# Tuning a nanobody against a probable arsenate reductase

The target, a probable arsenate reductase from Pseudobdellovibrionaceae: MTWVLLHNPSCSKSREAIEALRSIEGLEVRKYLEDPLDEAELRSLIQKLGTPVSSLVRTKEALFTEAPFDVNSTEKVIQHLAKKPKLMERPILIGSKAAAIGRPFEKIQELLEKN

The starting binder, a 121-residue nanobody: QWQLVESGGGLVQAGGSLRLSCTASGFTFPLAWMGWYRQTAGNEREWVALIVTNGFAIYADSVKGRFTISRDNAKNTVYLQMNSLKPEDTAVYYCTARELTRTGGRSKKYWGQGTPVTVSS

A model of the two together, with the target as the first chain:
Amino acid sequence: MTWVLLHNPSCSKSREAIEALRSIEGLEVRKYLEDPLDEAELRSLIQKLGTPVSSLVRTKEALFTEAPFDVNSTEKVIQHLAKKPKLMERPILIGSKAAAIGRPFEKIQELLEKN
Amino acid sequence: QWQLVESGGGLVQAGGSLRLSCTASGFTFPLAWMGWYRQTAGNEREWVALIVTNGFAIYADSVKGRFTISRDNAKNTVYLQMNSLKPEDTAVYYCTARELTRTGGRSKKYWGQGTPVTVSS
Repeated sequence: MTWVLLHNPSCSKSREAIEALRSIEGLEVRKYLEDPLDEAELRSLIQKLGTPVSSLVRTKEALFTEAPFDVNSTEKVIQHLAKKPKLMERPILIGSKAAAIGRPFEKIQELLEKN
Repeated sequence: QWQLVESGGGLVQAGGSLRLSCTASGFTFPLAWMGWYRQTAGNEREWVALIVTNGFAIYADSVKGRFTISRDNAKNTVYLQMNSLKPEDTAVYYCTARELTRTGGRSKKYWGQGTPVTVSS
């Protein structure tokens, strides 16, 4: 089984997540600012998250406040995050059937438990 | 299989300290993620801290800097050192354990019966 951690090294919560998850077998780390998700990958992520799509967008970021868009529109979120990956919330752990935003980190713990 | 027994709870004045212990009986303690939750009456359990197999610890924002989780694999024991306690820390504290399988993420979470902590103002 492969887990993918969407990671931003400049984010303290993302650094905490990678340190906690180092022992998980089959973990792949993707630095999504250097290797952004395309629209197909974002659509898959949104389906796996199962949360409101607005939870993916960092609305307090300057890049958002300078050019806002409807965060309740799945298509708008996909289009904007594909072009501006800095707007994406992090860290995110992606499994085969589900994904979680690690804020708080407990959400990632819950994903791993799958009870 | 897993049994978790908490101890060390009690009554303490605000600003004080307590050290909680949780002893596990099971065969794979060094391979388990250990943690603490707390619960007040009528509310959902709130996550407090996690310590993973290599000893790296993560805390809820509400306790970071005041609480320290640690583990002693030789004694199958996890600890929660609680300093600078506040009345809002009053709760029943539960130890948790989660053993990850080789397939990852198909683990069962185990709970202790809880140890009450009361922080008086």

The site is mostly helical. The target's Ala20, Leu21, Ile24, Phe105 and Leu112 offer a hydrophobic surface, bordered by the charged Lys13, Glu16, Glu19, Glu106 and Glu113. The binder meets it with its three variable loops (CDR1, CDR2 and CDR3) and part of its framework. Numbering runs sequentially along each chain and follows no antibody scheme.

Every structure and outcome here is a computed prediction, unverified by experiment. Each round makes one substitution in the template, the best design so far, which changes only when a variant beats it.

1. Q: If we swap tryptophan 33 to aspartate, does the binder hold onto the target any differently?

A: Yes, its predicted hold is far weaker. In CDR1, Trp33 rests against the target's Leu21, Ile24 and Leu112. With aspartate, no reliable bound arrangement emerges. The likely reason is that a small, charged side chain covers little of this greasy patch and is costly to pull out of water.

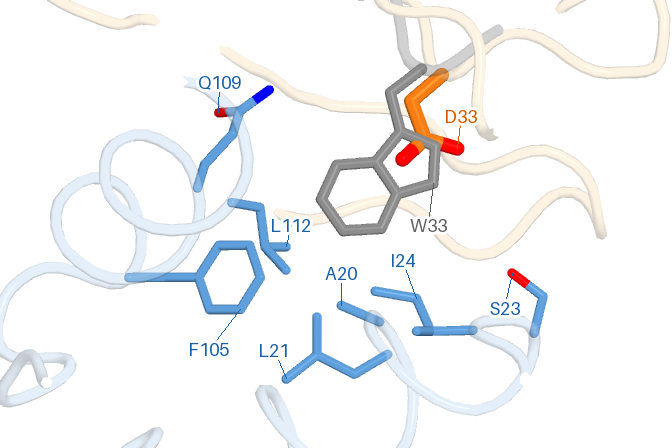
Tryptophan 33 (gray) to aspartate (orange), with target residues including Leu21, Ile24 and Leu112 in blue. In every panel, a dashed line is a polar contact in that particular model; the text follows the consensus of the predictions, so the two can differ.

2. Q: Is predicted binding lower or higher after changing isoleucine 58 to tyrosine?

A: Much lower. Ile58, in CDR2, lies against the target's Glu16 and Phe105, whereas the tyrosine variant cannot be placed on the target with confidence. The space probably suits a compact hydrocarbon better than a long, rigid ring.

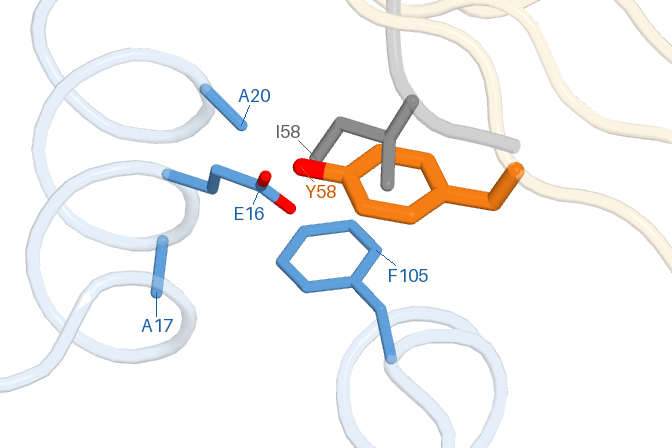
Isoleucine 58 to tyrosine, beside target Glu16, Ala20 and Phe105.

3. Q: Could you tell me whether changing serine 107 to aspartate makes this a weaker binder?

A: Not weaker, just about equivalent in the prediction. Ser107, in CDR3, grazes the target's Leu112 and Glu113, while aspartate sits more firmly against Leu112. A carboxylate has little to offer a leucine, which may be why the closer contact brings no gain.

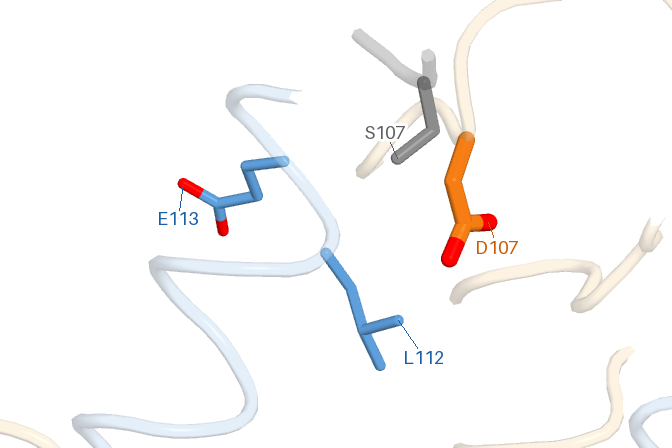
Serine 107 to aspartate, beside target Leu112 and Glu113.

4. Q: Does arginine 98 to leucine help or hurt?

A: It helps predicted binding, and Leu98 enters the template. Arg98, in CDR3, lies along the target's Glu113 and forms a salt bridge with it; leucine only brushes that residue. The contacts do not explain the gain. Possibly the bridge is dispensable because the binder's Lys109 pairs with the same glutamate.

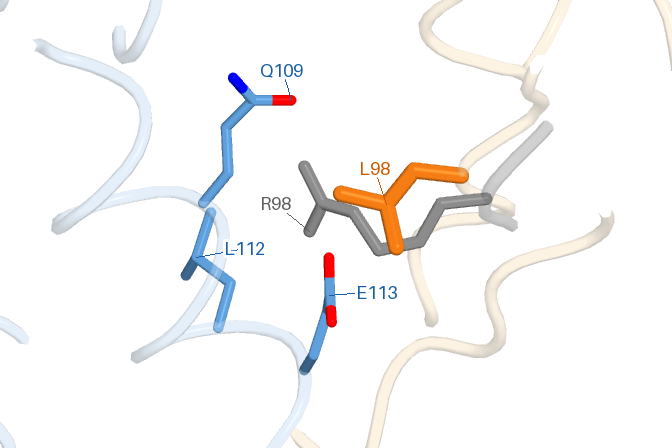
Arginine 98 to leucine, with target Gln109, Leu112 and Glu113.

5. Q: Would lysine 109 to tyrosine strengthen how the binder grips the target?

A: No, it greatly weakens the modelled grip. The binder's Lys109, in CDR3, forms a salt bridge with the target's Glu113. Tyrosine still touches that glutamate and adds a hydrogen bond to the target's Gln109, but it carries no charge. With the binder's Arg98 already gone, leaving the glutamate without a positive partner probably accounts for the loss.

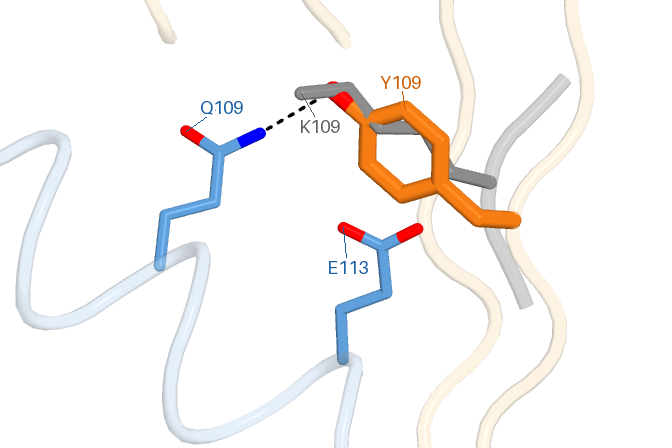
Lysine 109 to tyrosine, with target Gln109 and Glu113.

6. Q: If we swap leucine 100 to phenylalanine, does the binder hold on any differently?

A: Not really; the predicted hold is much as before. In this template, Leu100 of CDR3 only skims the target's Ile24. The larger ring settles against both Ile24 and Leu112 on the target. That is a sensible hydrophobic match, yet the added contact yields no clear benefit, and leucine stays.

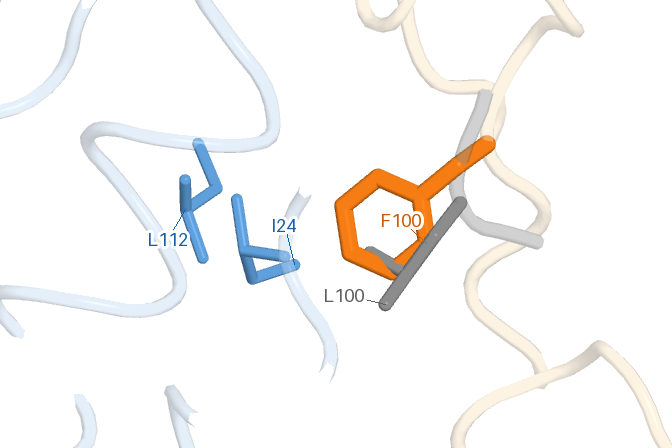
Leucine 100 to phenylalanine, near target Ile24 and Leu112.

7. Q: Is computed binding lower or higher after changing leucine 50 to histidine?

A: Far lower. Leu50, in CDR2, nestles against the target's Phe105 and Gln109. With histidine, the binder has no dependable position on the target. A flat, polar ring is plausibly a poor substitute for an aliphatic side chain in this sheltered spot.

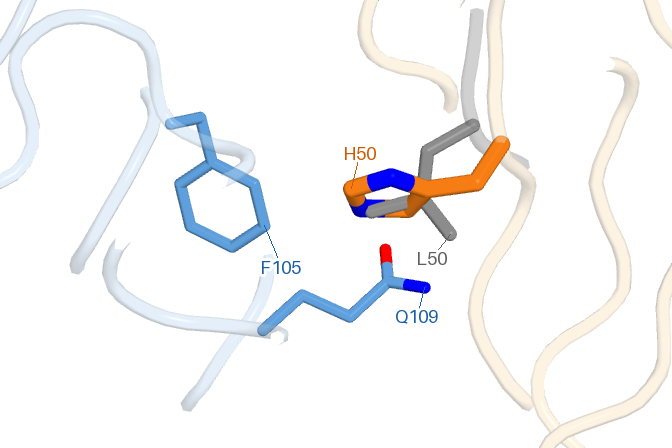
Leucine 50 to histidine, facing target Phe105 and Gln109.

8. Q: I wonder, does changing leucine 50 to glycine make this a weaker binder?

A: Yes, it is predicted to be much weaker. Glycine removes the side chain that meets the target's Phe105 and Gln109, and again the bound arrangement becomes uncertain. It probably leaves a cavity, and it may also loosen the binder's backbone.

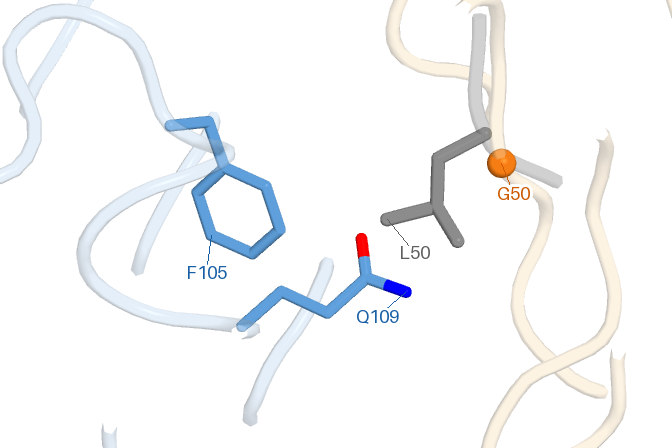
Leucine 50 to glycine, facing target Phe105 and Gln109.

9. Q: Does tryptophan 33 to isoleucine help or hurt?

A: It hurts predicted binding badly. In this template, Trp33 spans the target's Leu21, Phe105 and Leu112, while isoleucine scarcely reaches target Ala20. The binder's Trp47, Leu50 and Phe56 also lose their respective contacts with target Pro104, Gln109 and Ala20. Binder Ser107 gains contact and a backbone hydrogen bond with target Leu112, but this does not compensate. Hydrophobicity alone seems insufficient at position 33, where the ring's breadth probably matters.

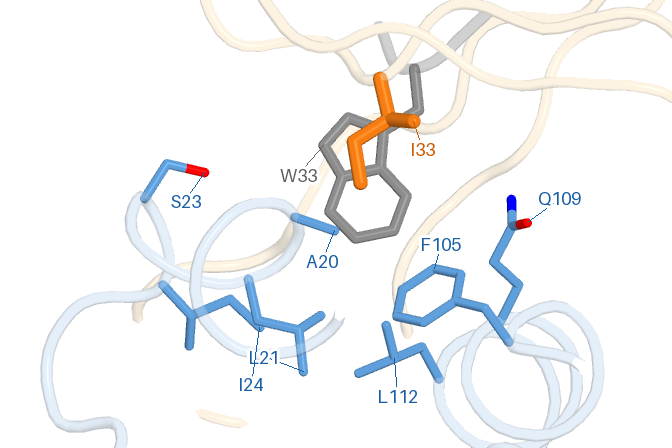
Tryptophan 33 to isoleucine, with target Ala20, Leu21, Phe105 and Leu112.

10. Q: Would glycine 105 to threonine strengthen the binder's grip?

A: Yes, it strengthens predicted binding, and Thr105 joins the template. Gly105, in CDR3, makes only glancing contact with the target's Asn115. Threonine forms a backbone hydrogen bond to that residue and leans on target Met1. Its neighbours gain backbone hydrogen bonds too: Arg102 with target Glu25, and Thr103 and Gly104 with target Trp3. Replacing a flexible glycine may favor a loop shape that fits this edge of the site.

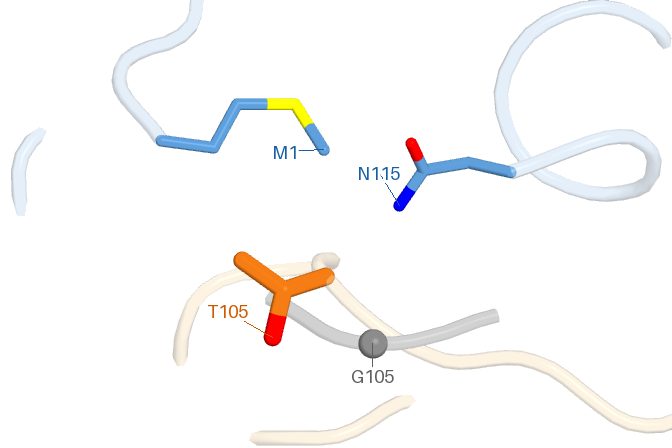
Glycine 105 to threonine, near target Met1 and Asn115.

11. Q: If we swap arginine 102 to lysine, does the hold change?

A: Not really; it is computed to be about the same. Either CDR3 residue lies against the target's Glu25 and shares a backbone-to-backbone hydrogen bond with it. That bond needs no particular side chain, and the positive charge is preserved, which likely explains the tolerance.

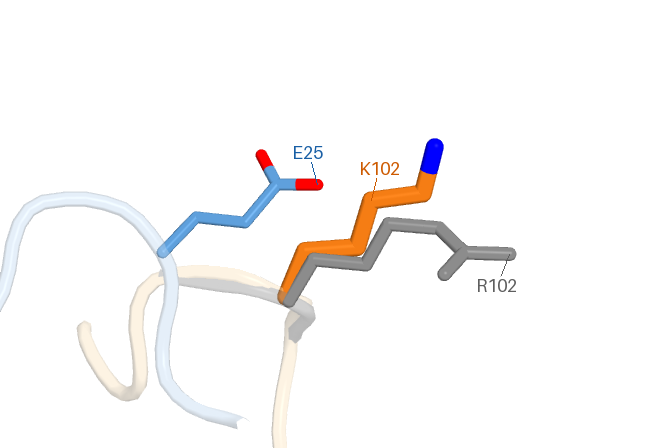
Arginine 102 to lysine, beside target Glu25.

12. Q: Is predicted binding lower or higher after changing asparagine 54 to serine?

A: Neither; it is essentially the same. Asn54, in CDR2, just brushes the target's Glu19, and serine makes no lasting contact. The binder's Leu50 also loses touch with target Gln109, at no evident cost. Position 54 appears peripheral.

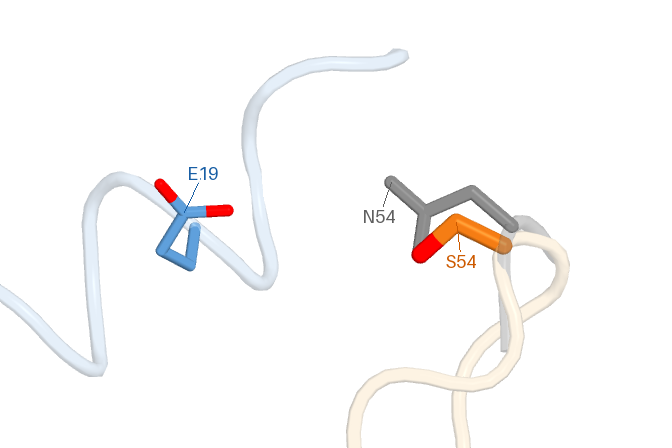
Asparagine 54 to serine, near target Glu19.

13. Q: Might changing leucine 50 to glutamine make this a weaker binder?

A: Yes, it is expected to be weaker. Glutamine keeps contact with the target's Gln109 and adds a hydrogen bond to it, but gives up leucine's contact with target Phe105. The binder's Trp47 picks up that ring, while its Ile58 loses target Glu16. The new hydrogen bond apparently cannot replace nonpolar contact from position 50.

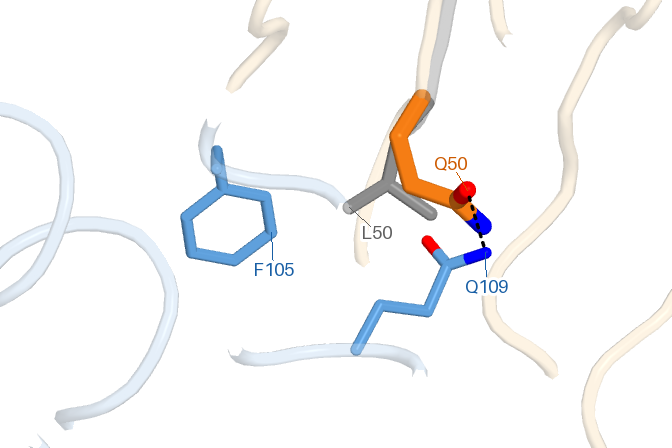
Leucine 50 to glutamine, facing target Phe105 and Gln109.

14. Q: Does leucine 50 to valine help or hurt?

A: It helps in the prediction, and Val50 goes into the template. Like leucine, valine touches the target's Phe105 and Gln109. The binder's Trp33 now reaches that glutamine too, although its Tyr37 loses a hydrogen bond to it. A shorter, branched side chain may keep the hydrophobic contact while letting its neighbours fit more closely.

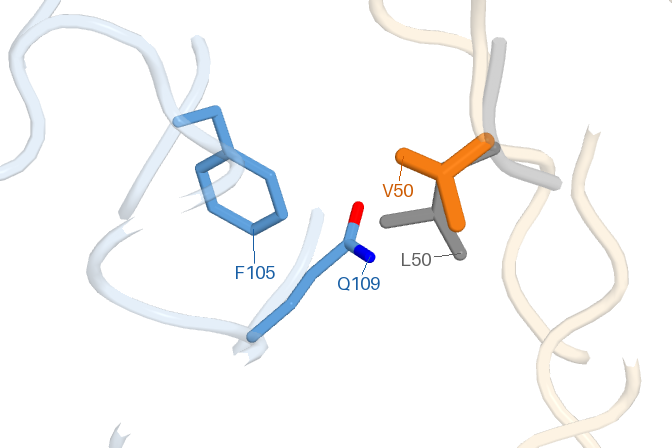
Leucine 50 to valine, facing target Phe105 and Gln109.

15. Q: Would serine 107 to tyrosine tighten the grip on the target?

A: No, it weakens the predicted grip. In this template, Ser107 hydrogen-bonds to the backbone of the target's Leu112 and Glu113, whereas tyrosine simply rests on Leu112. Along the loop, the binder's Arg102 and Thr103 lose their backbone hydrogen bonds with target Glu25 and Trp3. The bulky ring probably nudges CDR3 out of place.

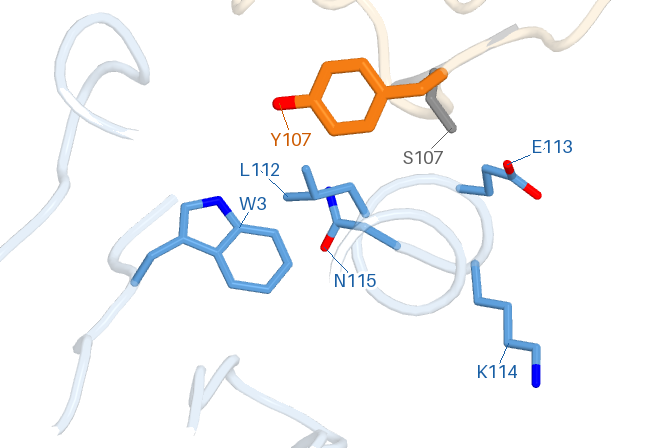
Serine 107 to tyrosine, with target Trp3, Leu112 and Glu113.

16. Q: If we swap threonine 105 to glutamine, does the binder hold on any differently?

A: Not really; the modelled hold is about as before. Thr105 now only grazes the target's Met1 and Asn115, and glutamine touches those two and Trp3 just as lightly. This suggests that the gain in round 10 owes more to replacing glycine than to threonine's particular chemistry.

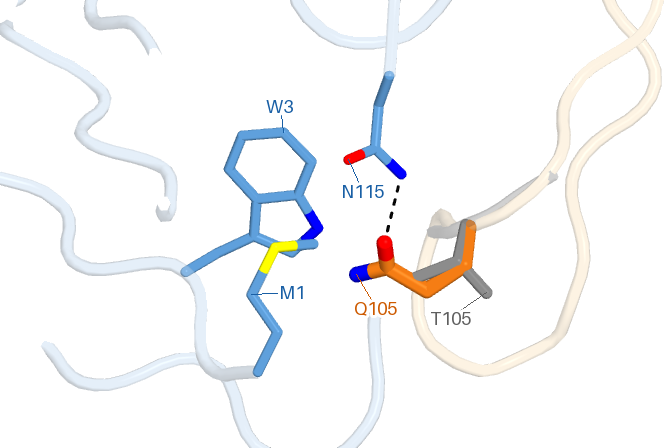
Threonine 105 to glutamine, near target Met1, Trp3 and Asn115.

17. Q: Is computed binding lower or higher after changing isoleucine 58 to valine?

A: Neither; it stays about level. Valine keeps isoleucine's contact with the target's Phe105 but drops the one with Glu16. Meanwhile, binder Trp47 gains contact with that phenylalanine, and binder Thr53 and Gly104 gain hydrogen bonds to target Ser23 and Asn115, respectively. Taken with round 2, this suggests that position 58 tolerates trimming far better than added bulk.

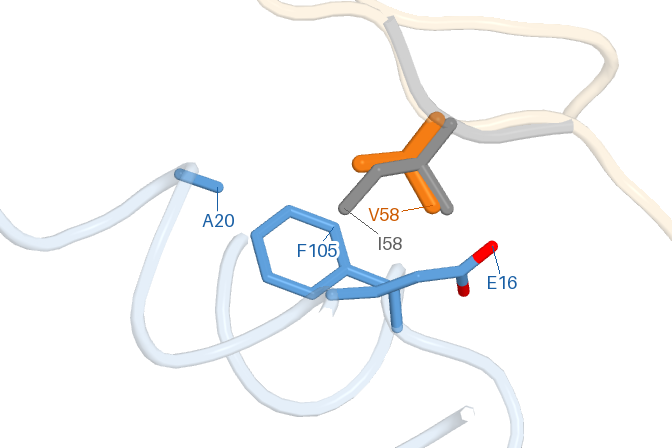
Isoleucine 58 to valine, beside target Glu16, Ala20 and Phe105.

18. Q: Can you tell me if changing threonine 53 to valine makes the binder weaker?

A: Not weaker; it is predicted to be roughly equivalent. At this CDR2 position, both residues make only faint contact with the target's Ser23. Valine has nearly the same shape, with a methyl replacing the hydroxyl, so the hydroxyl seems to contribute little.

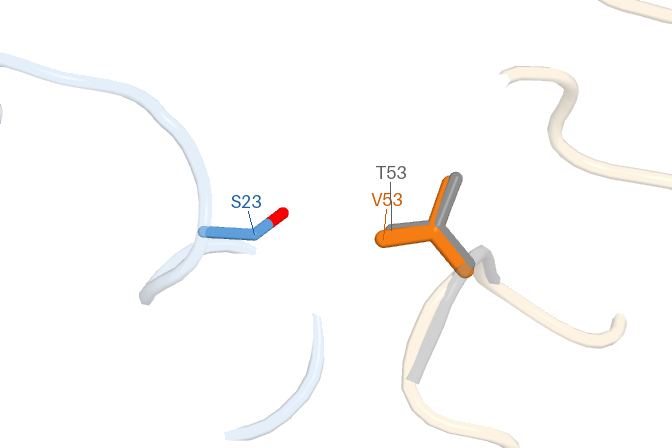
Threonine 53 to valine, beside target Ser23.

19. Q: Does serine 107 to isoleucine help or hurt?

A: Neither, by the prediction, so serine stays. Isoleucine loses the hydrogen bonds to the backbone of target Leu112 and Glu113 and makes no persistent contact itself. In possible compensation, binder Arg106 meets Glu113 and bonds to its backbone, while binder Thr53 bonds to target Ser23. Serine's bonds thus look replaceable, and tyrosine's penalty in round 15 more likely reflects the wider disturbance of the loop.

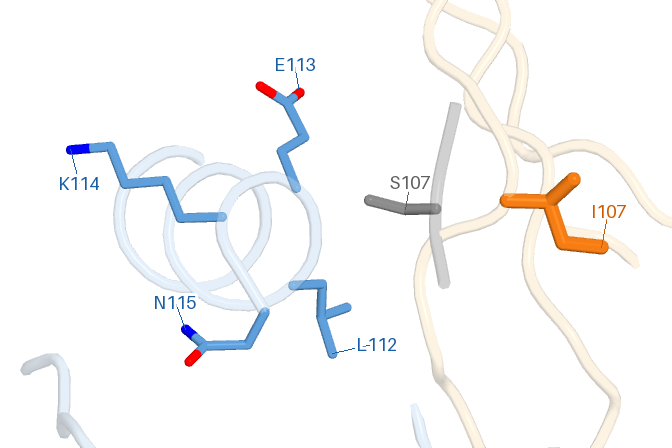
Serine 107 to isoleucine, with target Leu112, Glu113, Lys114 and Asn115.

The best design overall carries arginine 98 to leucine, glycine 105 to threonine and leucine 50 to valine. It is predicted to bind far better than the starting design, and its interface is modelled with confidence.

Its sequence: QWQLVESGGGLVQAGGSLRLSCTASGFTFPLAWMGWYRQTAGNEREWVAVIVTNGFAIYADSVKGRFTISRDNAKNTVYLQMNSLKPEDTAVYYCTALELTRTGTRSKKYWGQGTPVTVSS

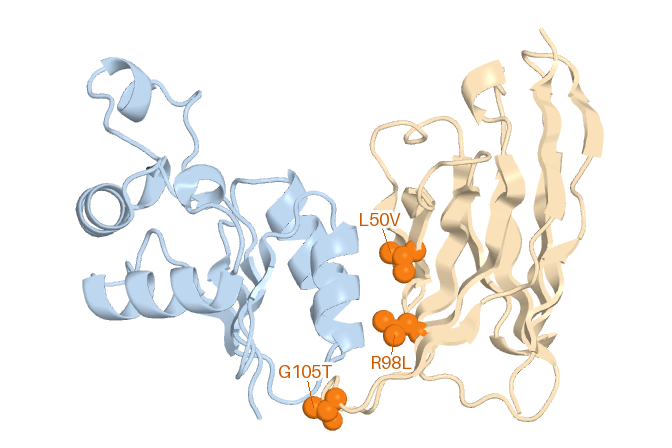
The whole final complex, with the target pale blue, the binder pale orange and the side chains that differ from the start as orange spheres.

So what does this target want from a binder? The predictions favor a closely fitted hydrophobic core. Binder position 33 does best with tryptophan, which covers the target's Leu21, Phe105, Gln109 and Leu112. Against target Phe105, compact aliphatic side chains are preferred: valine at binder position 50, and isoleucine or valine at 58.

Around that core, the predictions favor lysine at binder position 109 to pair with target Glu113, and leucine over arginine at 98. Threonine or glutamine at 105 suits a CDR3 loop whose backbone, in the final design, bonds to target Trp3 and Glu25. The binder's Tyr37, Trp47, Val52 and Phe56 also line the interface, and its Asp61 and Lys64 form salt bridges with target Lys13 and Glu16, though no round tests these residues. Binder positions 53, 54, 100 and 102 accept the substitutions tried without improving.

The predictions argue against shrinking the binder's Trp33, placing glycine or a polar residue at 50, and putting tyrosine at 58, 107 or 109.